The target is the excreted virulence factor EspC (type VII ESX diderm) from Micromonosporaceae, or possibly one domain of it.

Target sequence: MPNVEEVKLNVAASVDQTQRALQTLRGVTDAFDEALTRLRFTAIGSAHPSIMDAIANLEQARSRLDEAQSLASNALSSADNFRSMV

Starting minibinder sequence: GPPPRARRLRRRFRRLKAEAFELLDARARYYGADPYRVQAMKDSVRHGERPLDRRYNDPDADSRALERLYERWIGVLEDGIAALREFERRRRAA

All structures and binding outcomes described here are computed predictions, and none has been measured experimentally.

## Candidate 1: V76Y

V76Y, within the binding region of the binder, is predicted to disfavor binding to the target. In the starting design, Val76 on helix 3 rests against target Thr37 and Arg38. With tyrosine there, the binder cannot be placed on the target with confidence, which suggests that the ring is a poor fit for a site occupied by a compact side chain. The starting design remains the reference, the best design so far.

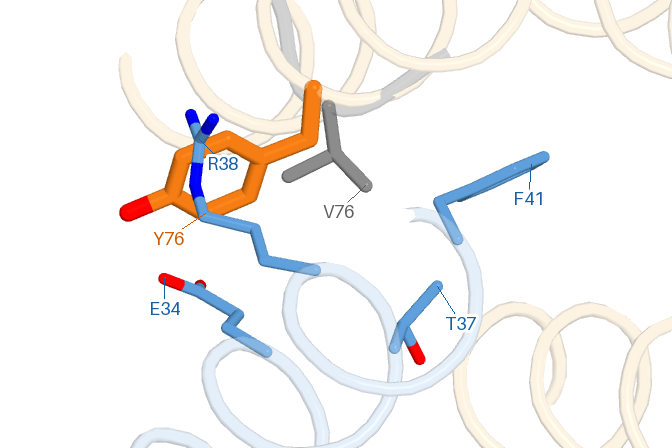
V76Y overlaid on the earlier design's pose, with the old side chain in gray, the new one in orange, and target Glu34, Thr37, Arg38 and Phe41 in blue. Here and below, any dashes link polar atoms that lie close in one sampled model; the description keeps to bonds found in a majority of the models.

## Candidate 2: M41I

The M41I variant's predicted affinity for the target is far higher than that of the reference. Met41, on binder helix 2, lies against target Thr37, Arg40 and Phe41, while isoleucine keeps Arg40 and Phe41 and exchanges Thr37 for Ile44. A shorter, less flexible hydrophobic side chain may settle more readily into this largely nonpolar patch.

Other contacts rearrange too. Binder Leu24 moves from target Ile44 to Phe41, which binder Leu77 leaves, and binder Ala33 and His47 reach target Ile44 and Arg62, respectively. M41I is carried forward in the new reference.

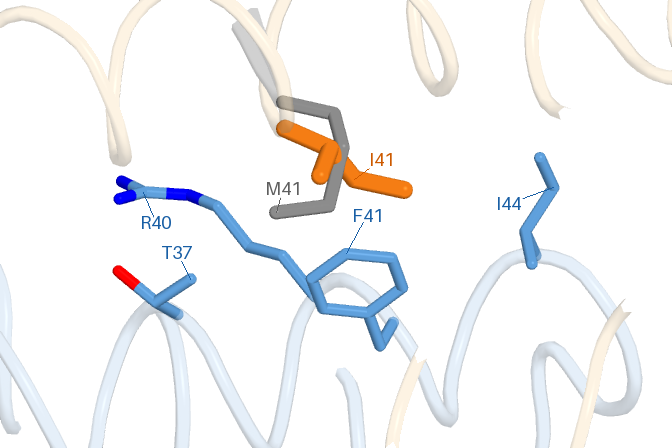
M41I with target Thr37, Arg40, Phe41 and Ile44.

## Candidate 3: D79Y

With D79Y, modelled affinity for the target is roughly maintained. Asp79 on binder helix 3 forms a salt bridge with target Arg38. Tyrosine instead lies against target Arg38 and Phe41 and hydrogen bonds to Thr42, and binder Arg27, Arg37 and His47 gain contacts elsewhere. These additions may only compensate for the lost charge pair. The reference keeps Asp79.

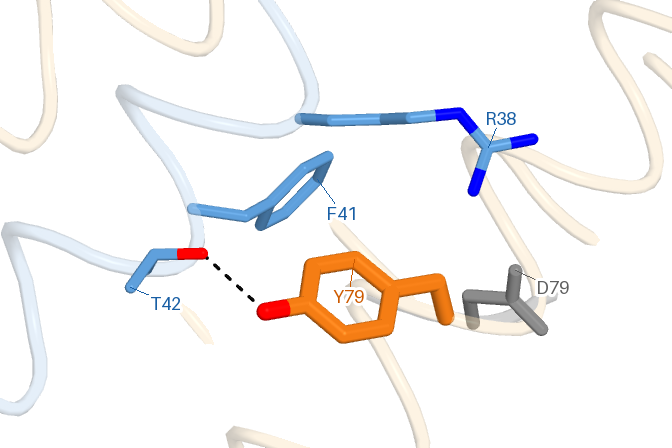
D79Y with target Arg38, Phe41 and Thr42.

## Candidate 4: G80W

Under G80W, the computed affinity of the binder moves sharply downward. Gly80 on binder helix 3 only grazes target Phe41, and the tryptophan variant yields no reliable binding arrangement. The absence of a side chain probably lets the helix approach the target closely, leaving too little room for an indole ring. The substitution is dropped.

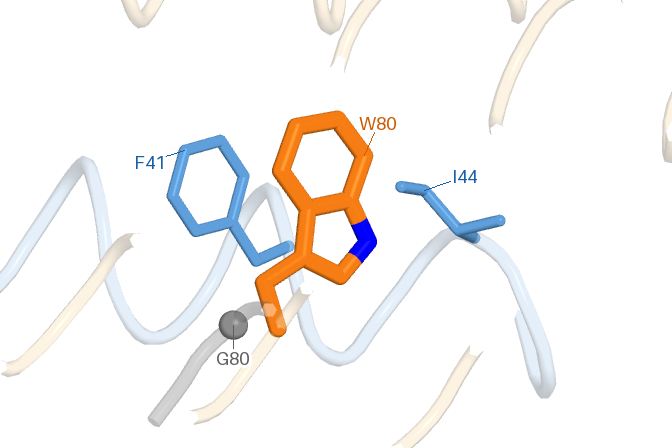
G80W with target Phe41 and Ile44.

## Candidate 5: A20L

A20L is expected to impair binding severely. Ala20 on binder helix 1 makes marginal contact with target Phe41, and leucine packs against that ring. Binder Leu24 loses its own contact with the ring, and binder His47 loses a hydrogen bond to target Arg62, although binder Arg37, Ala40 and Leu84 gain contacts. The larger side chain may crowd a patch that is already well filled. Ala20 stays.

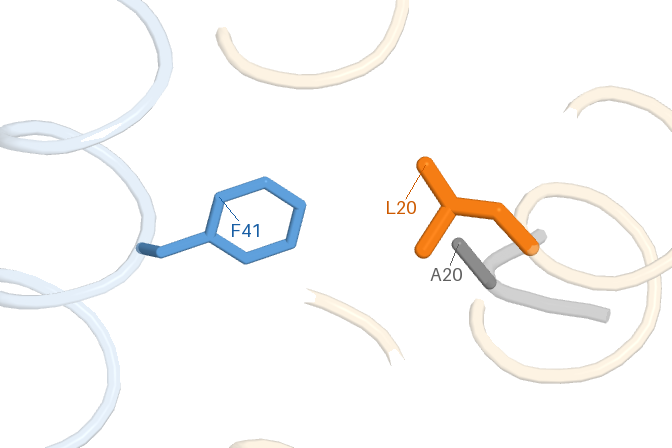
A20L beside target Phe41.

## Candidate 6: L77F

L77F, on binder helix 3, disfavors binding in the prediction. Leu77 lies just within reach of target Phe41 in the reference, whereas phenylalanine finds no consistent partner. Binder Ser44 loses its packing with target Thr37 and its hydrogen bond to target Arg40, while binder Leu84 and Phe87 meet target Ile44 and Gly45. The ring may act indirectly by altering how the binder's helices sit together. The reference is unchanged.

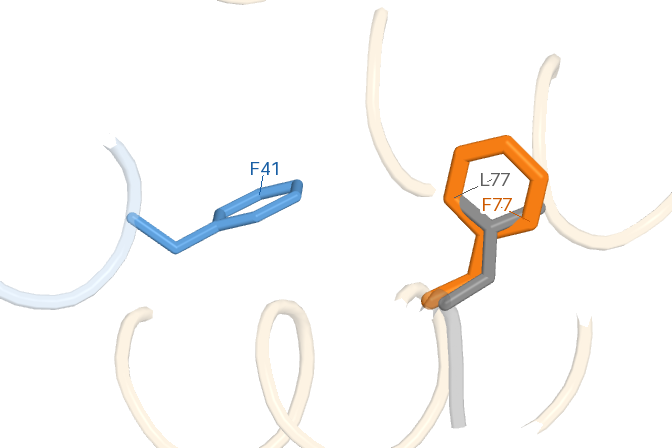
L77F with target Phe41.

## Candidate 7: R55V

Compared with the reference, the R55V variant has a far lower predicted affinity. Arg55 on binder helix 2 forms a salt bridge with target Asp30. Valine, short and uncharged, makes no lasting contact with the target. The binder also shifts position, and its Leu69 comes away from target Asp30, so the charge pair appears to anchor this end of the interface. Arg55 is retained.

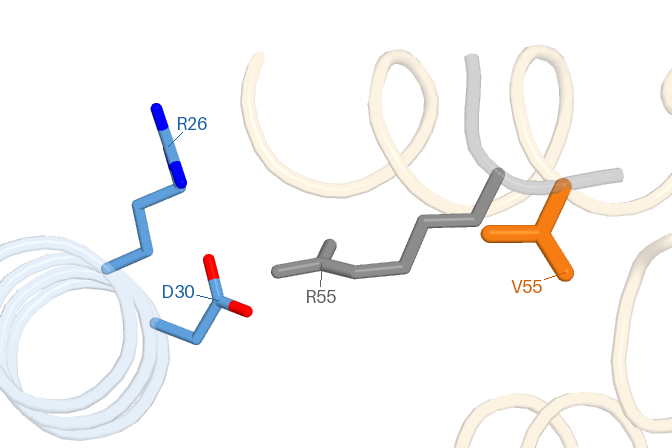
R55V with target Arg26 and Asp30.

## Candidate 8: G75Y

For G75Y, computed affinity for the target worsens. Gly75 on binder helix 3 scarcely meets target Arg38, and tyrosine packs against it, while binder Leu69 loses contact with target Asp30. Aromatic rings often pair well with arginine, but accommodating this one may disturb the rest of the helix's fit. The candidate is set aside.

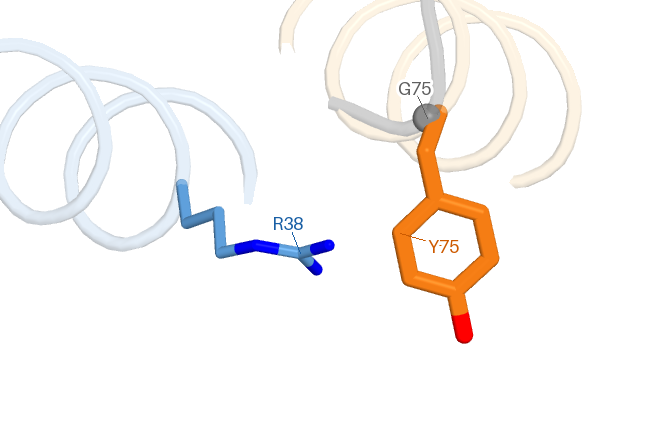
G75Y beside target Arg38.

## Candidate 9: W73V

Under W73V, predicted affinity falls steeply. Trp73 on binder helix 3 spreads across target Asp33, Glu34 and Thr37, and with valine no dependable placement of the binder emerges. The broad indole can cover the carbon atoms of these polar side chains, a surface that valine is presumably too small to span. The reference keeps Trp73.

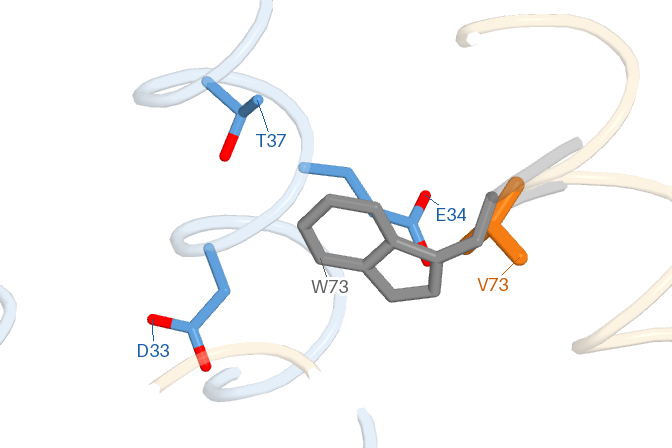
W73V overlaid on the earlier design's pose, with target Asp33, Glu34 and Thr37.

## Candidate 10: V45L

V45L is predicted to impair binding greatly. Val45 on binder helix 2 only brushes target Thr37, yet the leucine variant gives no well-defined complex. That light contact does not explain so large an effect, though one possibility is that the longer side chain has no room between the neighboring helices. The substitution is not kept.

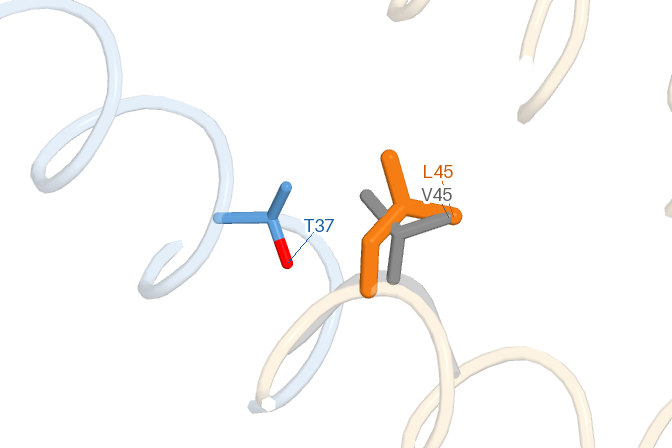
V45L overlaid on the earlier design's pose, with target Thr37.

## Candidate 11: D79H

D79H, in the binding region of helix 3, disfavors modelled binding. Histidine gives up the aspartate's salt bridge with target Arg38 and hydrogen bonds to target Thr42. Binder Arg37 and Val76 gain contacts with target Met52 and Phe41, while binder Leu69 leaves target Asp30. Unlike tyrosine at this position, histidine does not pack against target Arg38 and Phe41, which may leave the lost charge pair uncompensated. Asp79 stays.

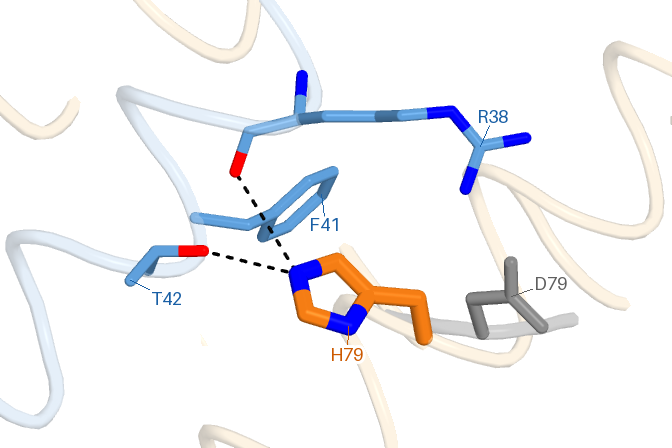
D79H with target Arg38, Phe41 and Thr42.

## Candidate 12: P51K

The P51K variant's predicted affinity is higher than that of the reference. Pro51 on binder helix 2 hardly reaches target Asp30, whereas lysine forms salt bridges with target Asp30 and Asp33. Attraction to this acidic patch seems to outweigh the nearby positive charge of target Arg62, and removing a proline may also steady the helix.

Elsewhere, binder His47 gains a hydrogen bond to target Asp33, binder Arg37 meets target Ala47, and binder Val45 takes up a contact with target Phe41 as binder Leu24 loses one. P51K joins M41I in the new reference.

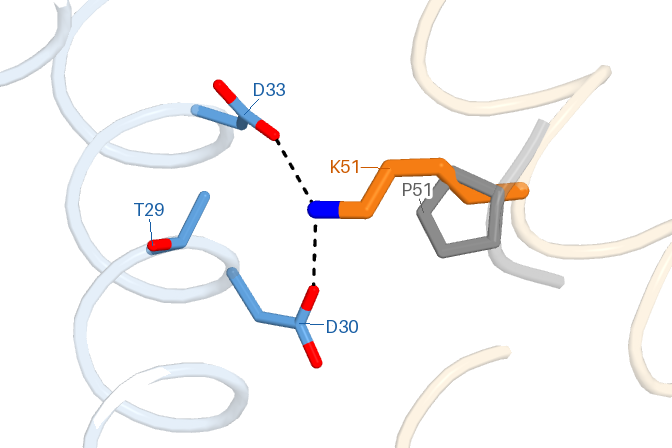
P51K with target Thr29, Asp30 and Asp33.

## Candidate 13: R37K

With R37K, computed affinity is essentially maintained. Arg37 on binder helix 2 leans on Ala47 in a target loop, and lysine instead donates a hydrogen bond to the backbone of target Ala43. Both side chains are long, flexible and positive, and their contacts appear to be of similar value. The reference retains Arg37.

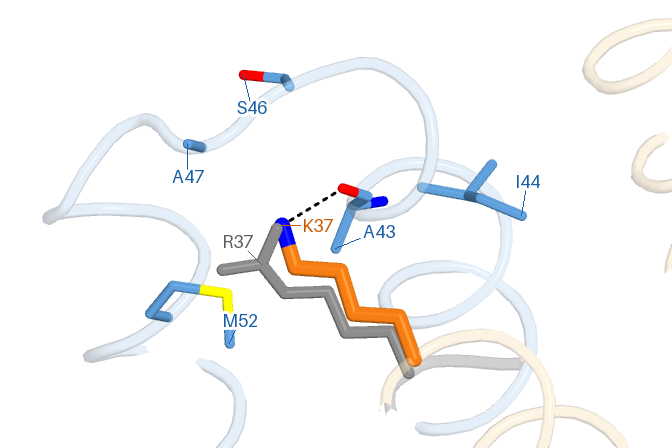
R37K with target Ala43, Ile44, Ser46, Ala47 and Met52.

## Candidate 14: D34R

Under D34R, the binder's predicted affinity hardly moves. Asp34 sits in a binder loop at the fringe of target Ile44. Arginine makes no persistent target contact, and binder Arg37 loses its contact with target Ala47. The position is probably too peripheral for even a charge reversal to matter. The substitution is not carried forward.

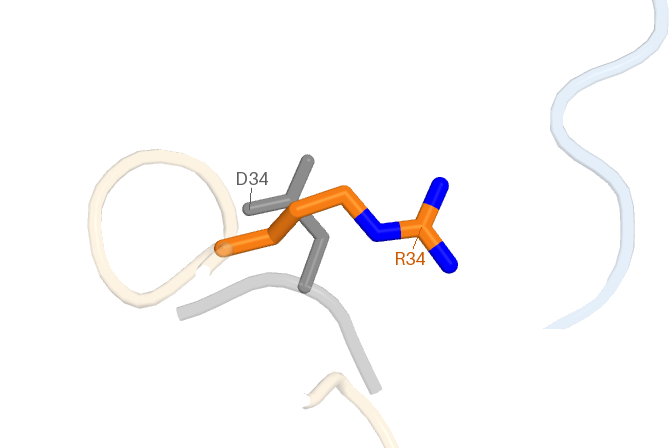
D34R, with no target residue near enough to be drawn.

## Candidate 15: V76Y

V76Y, now made in the reference carrying M41I + P51K, is expected to impair binding. Val76 on binder helix 3 nestles among target Glu34, Thr37 and Arg38. Tyrosine keeps contact with Glu34 and Arg38 and adds a hydrogen bond to the former, but it leaves Thr37. Binder Leu69 and Arg72 also stop packing against target Asp30 and Glu34, despite gains around binder Arg27. As in the first candidate, the ring seems too bulky for this site, and Val76 stays.

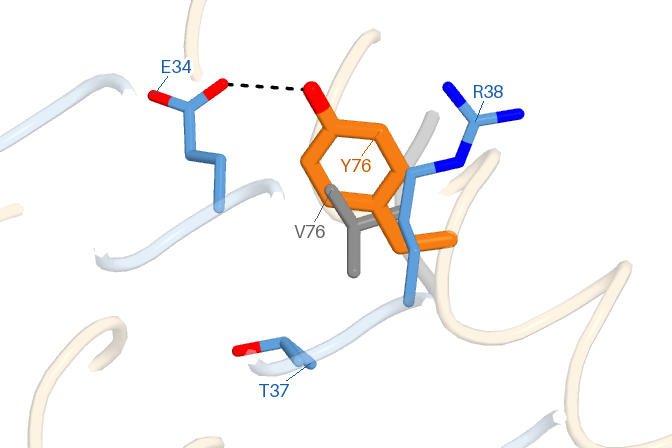
V76Y with target Glu34, Thr37 and Arg38.

## Candidate 16: I41L

I41L, within the binding region of helix 2, is predicted to favor binding. Leucine touches target Arg40, Phe41 and Ile44, just as isoleucine does, so its partners alone do not explain the gain. Binder Leu24 and Arg27 now pack against target Ile44 and binder Arg37 against target Ala43, while binder Ala33, Ser44 and Val45 lose packing contacts. Leucine branches farther from the backbone and generally suits a helix better, which may allow a more comfortable fit. This candidate becomes the reference.

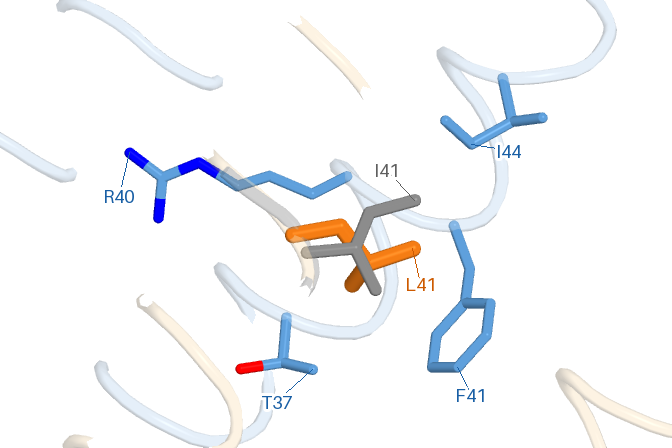
I41L with target Thr37, Arg40, Phe41 and Ile44.

## Candidate 17: L41S

The L41S variant's modelled affinity is lower than that of the reference. Serine replaces leucine's packing against target Arg40, Phe41 and Ile44 with a hydrogen bond to the Arg40 backbone. Binder Val76 and Leu77 lose contact with target Phe41 as binder Ala20 and Leu24 gain it, and binder Lys51 loses a hydrogen bond to target Thr29. A small polar side chain probably leaves the hydrophobic patch poorly covered. Leu41 is kept.

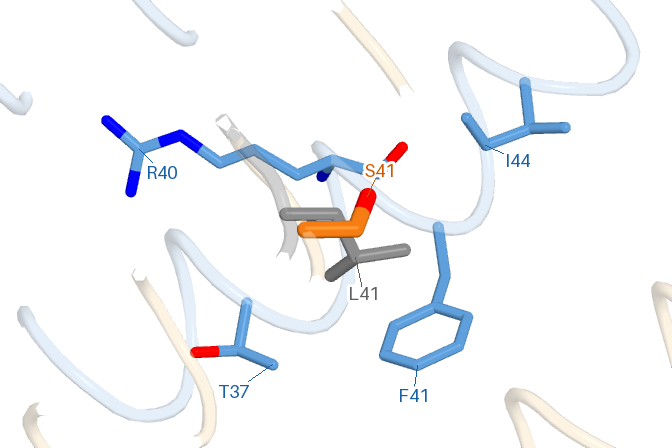
L41S with target Thr37, Arg40, Phe41 and Ile44.

## Candidate 18: A40E

For A40E, predicted affinity stays about level. Ala40 on binder helix 2 has only a glancing contact with target Arg40, and the same is true of glutamate. The opposite charges form no salt bridge, which likely accounts for the neutral result. The reference keeps Ala40.

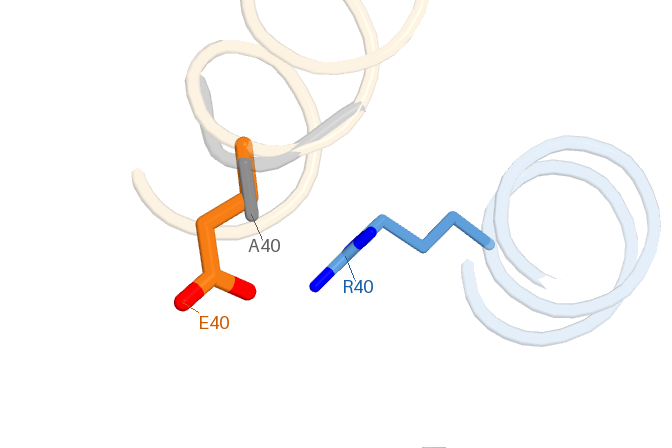
A40E beside target Arg40.

## Candidate 19: R27F

R27F makes no appreciable difference to computed binding. Arg27 on binder helix 1 lies against target Ile44, as does phenylalanine. Packing gained by binder Ala20, Ser44 and Leu84 is accompanied by contacts lost at binder Lys51 and Val76. The arginine's carbon chain may already supply the nonpolar surface this site can use. The substitution is not adopted.

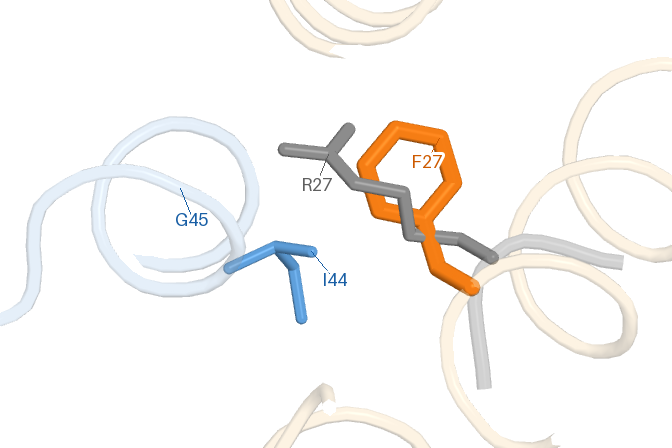
R27F with target Ile44 and Gly45.

## Final design and target preferences

The best design overall is candidate 16, which differs from the start by M41L + P51K. It is predicted to bind far better than the starting design, and its interface is modelled with confidence.

Final sequence: GPPPRARRLRRRFRRLKAEAFELLDARARYYGADPYRVQALKDSVRHGERKLDRRYNDPDADSRALERLYERWIGVLEDGIAALREFERRRRAA

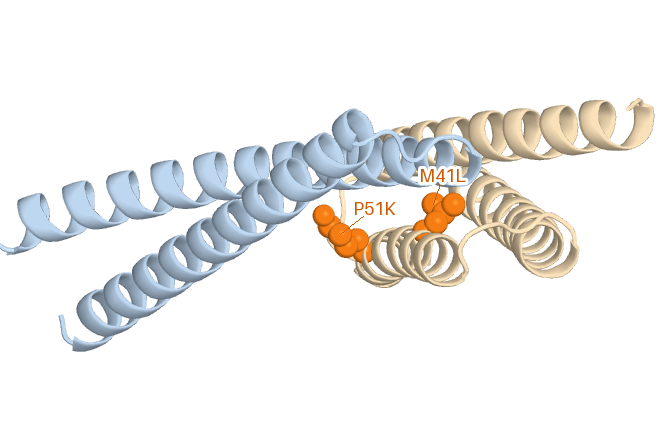
The whole final complex, with the target in pale blue, the binder in pale orange, and the side chains that differ from the start as orange spheres.

The predictions favor a binder that covers the target's hydrophobic patch at Phe41 and Ile44 and brings positive charge to its acidic patch at Asp30 and Asp33. At the hydrophobic patch, binder position 41 does best with leucine, supported by Leu24, Leu77 and Leu84. At the acidic patch, the long basic side chains of binder Lys51 and Arg55 are preferred. Between them, the surface around target Glu34, Thr37 and Arg38 suits a broad tryptophan at binder position 73 and a compact valine at 76. Binder Asp79 pairs with target Arg38, and tyrosine serves about as well there, whereas histidine does not.

The predictions argue against shrinking binder Trp73, replacing Arg55 with a short neutral residue, or placing a small polar one at position 41. They also disfavor the bulkier residues tried at binder positions 20, 45, 75, 76, 77 and 80, even where these add a contact. Binder positions 27, 34, 37 and 40 tolerate the substitutions tested, but show no predicted gain from them.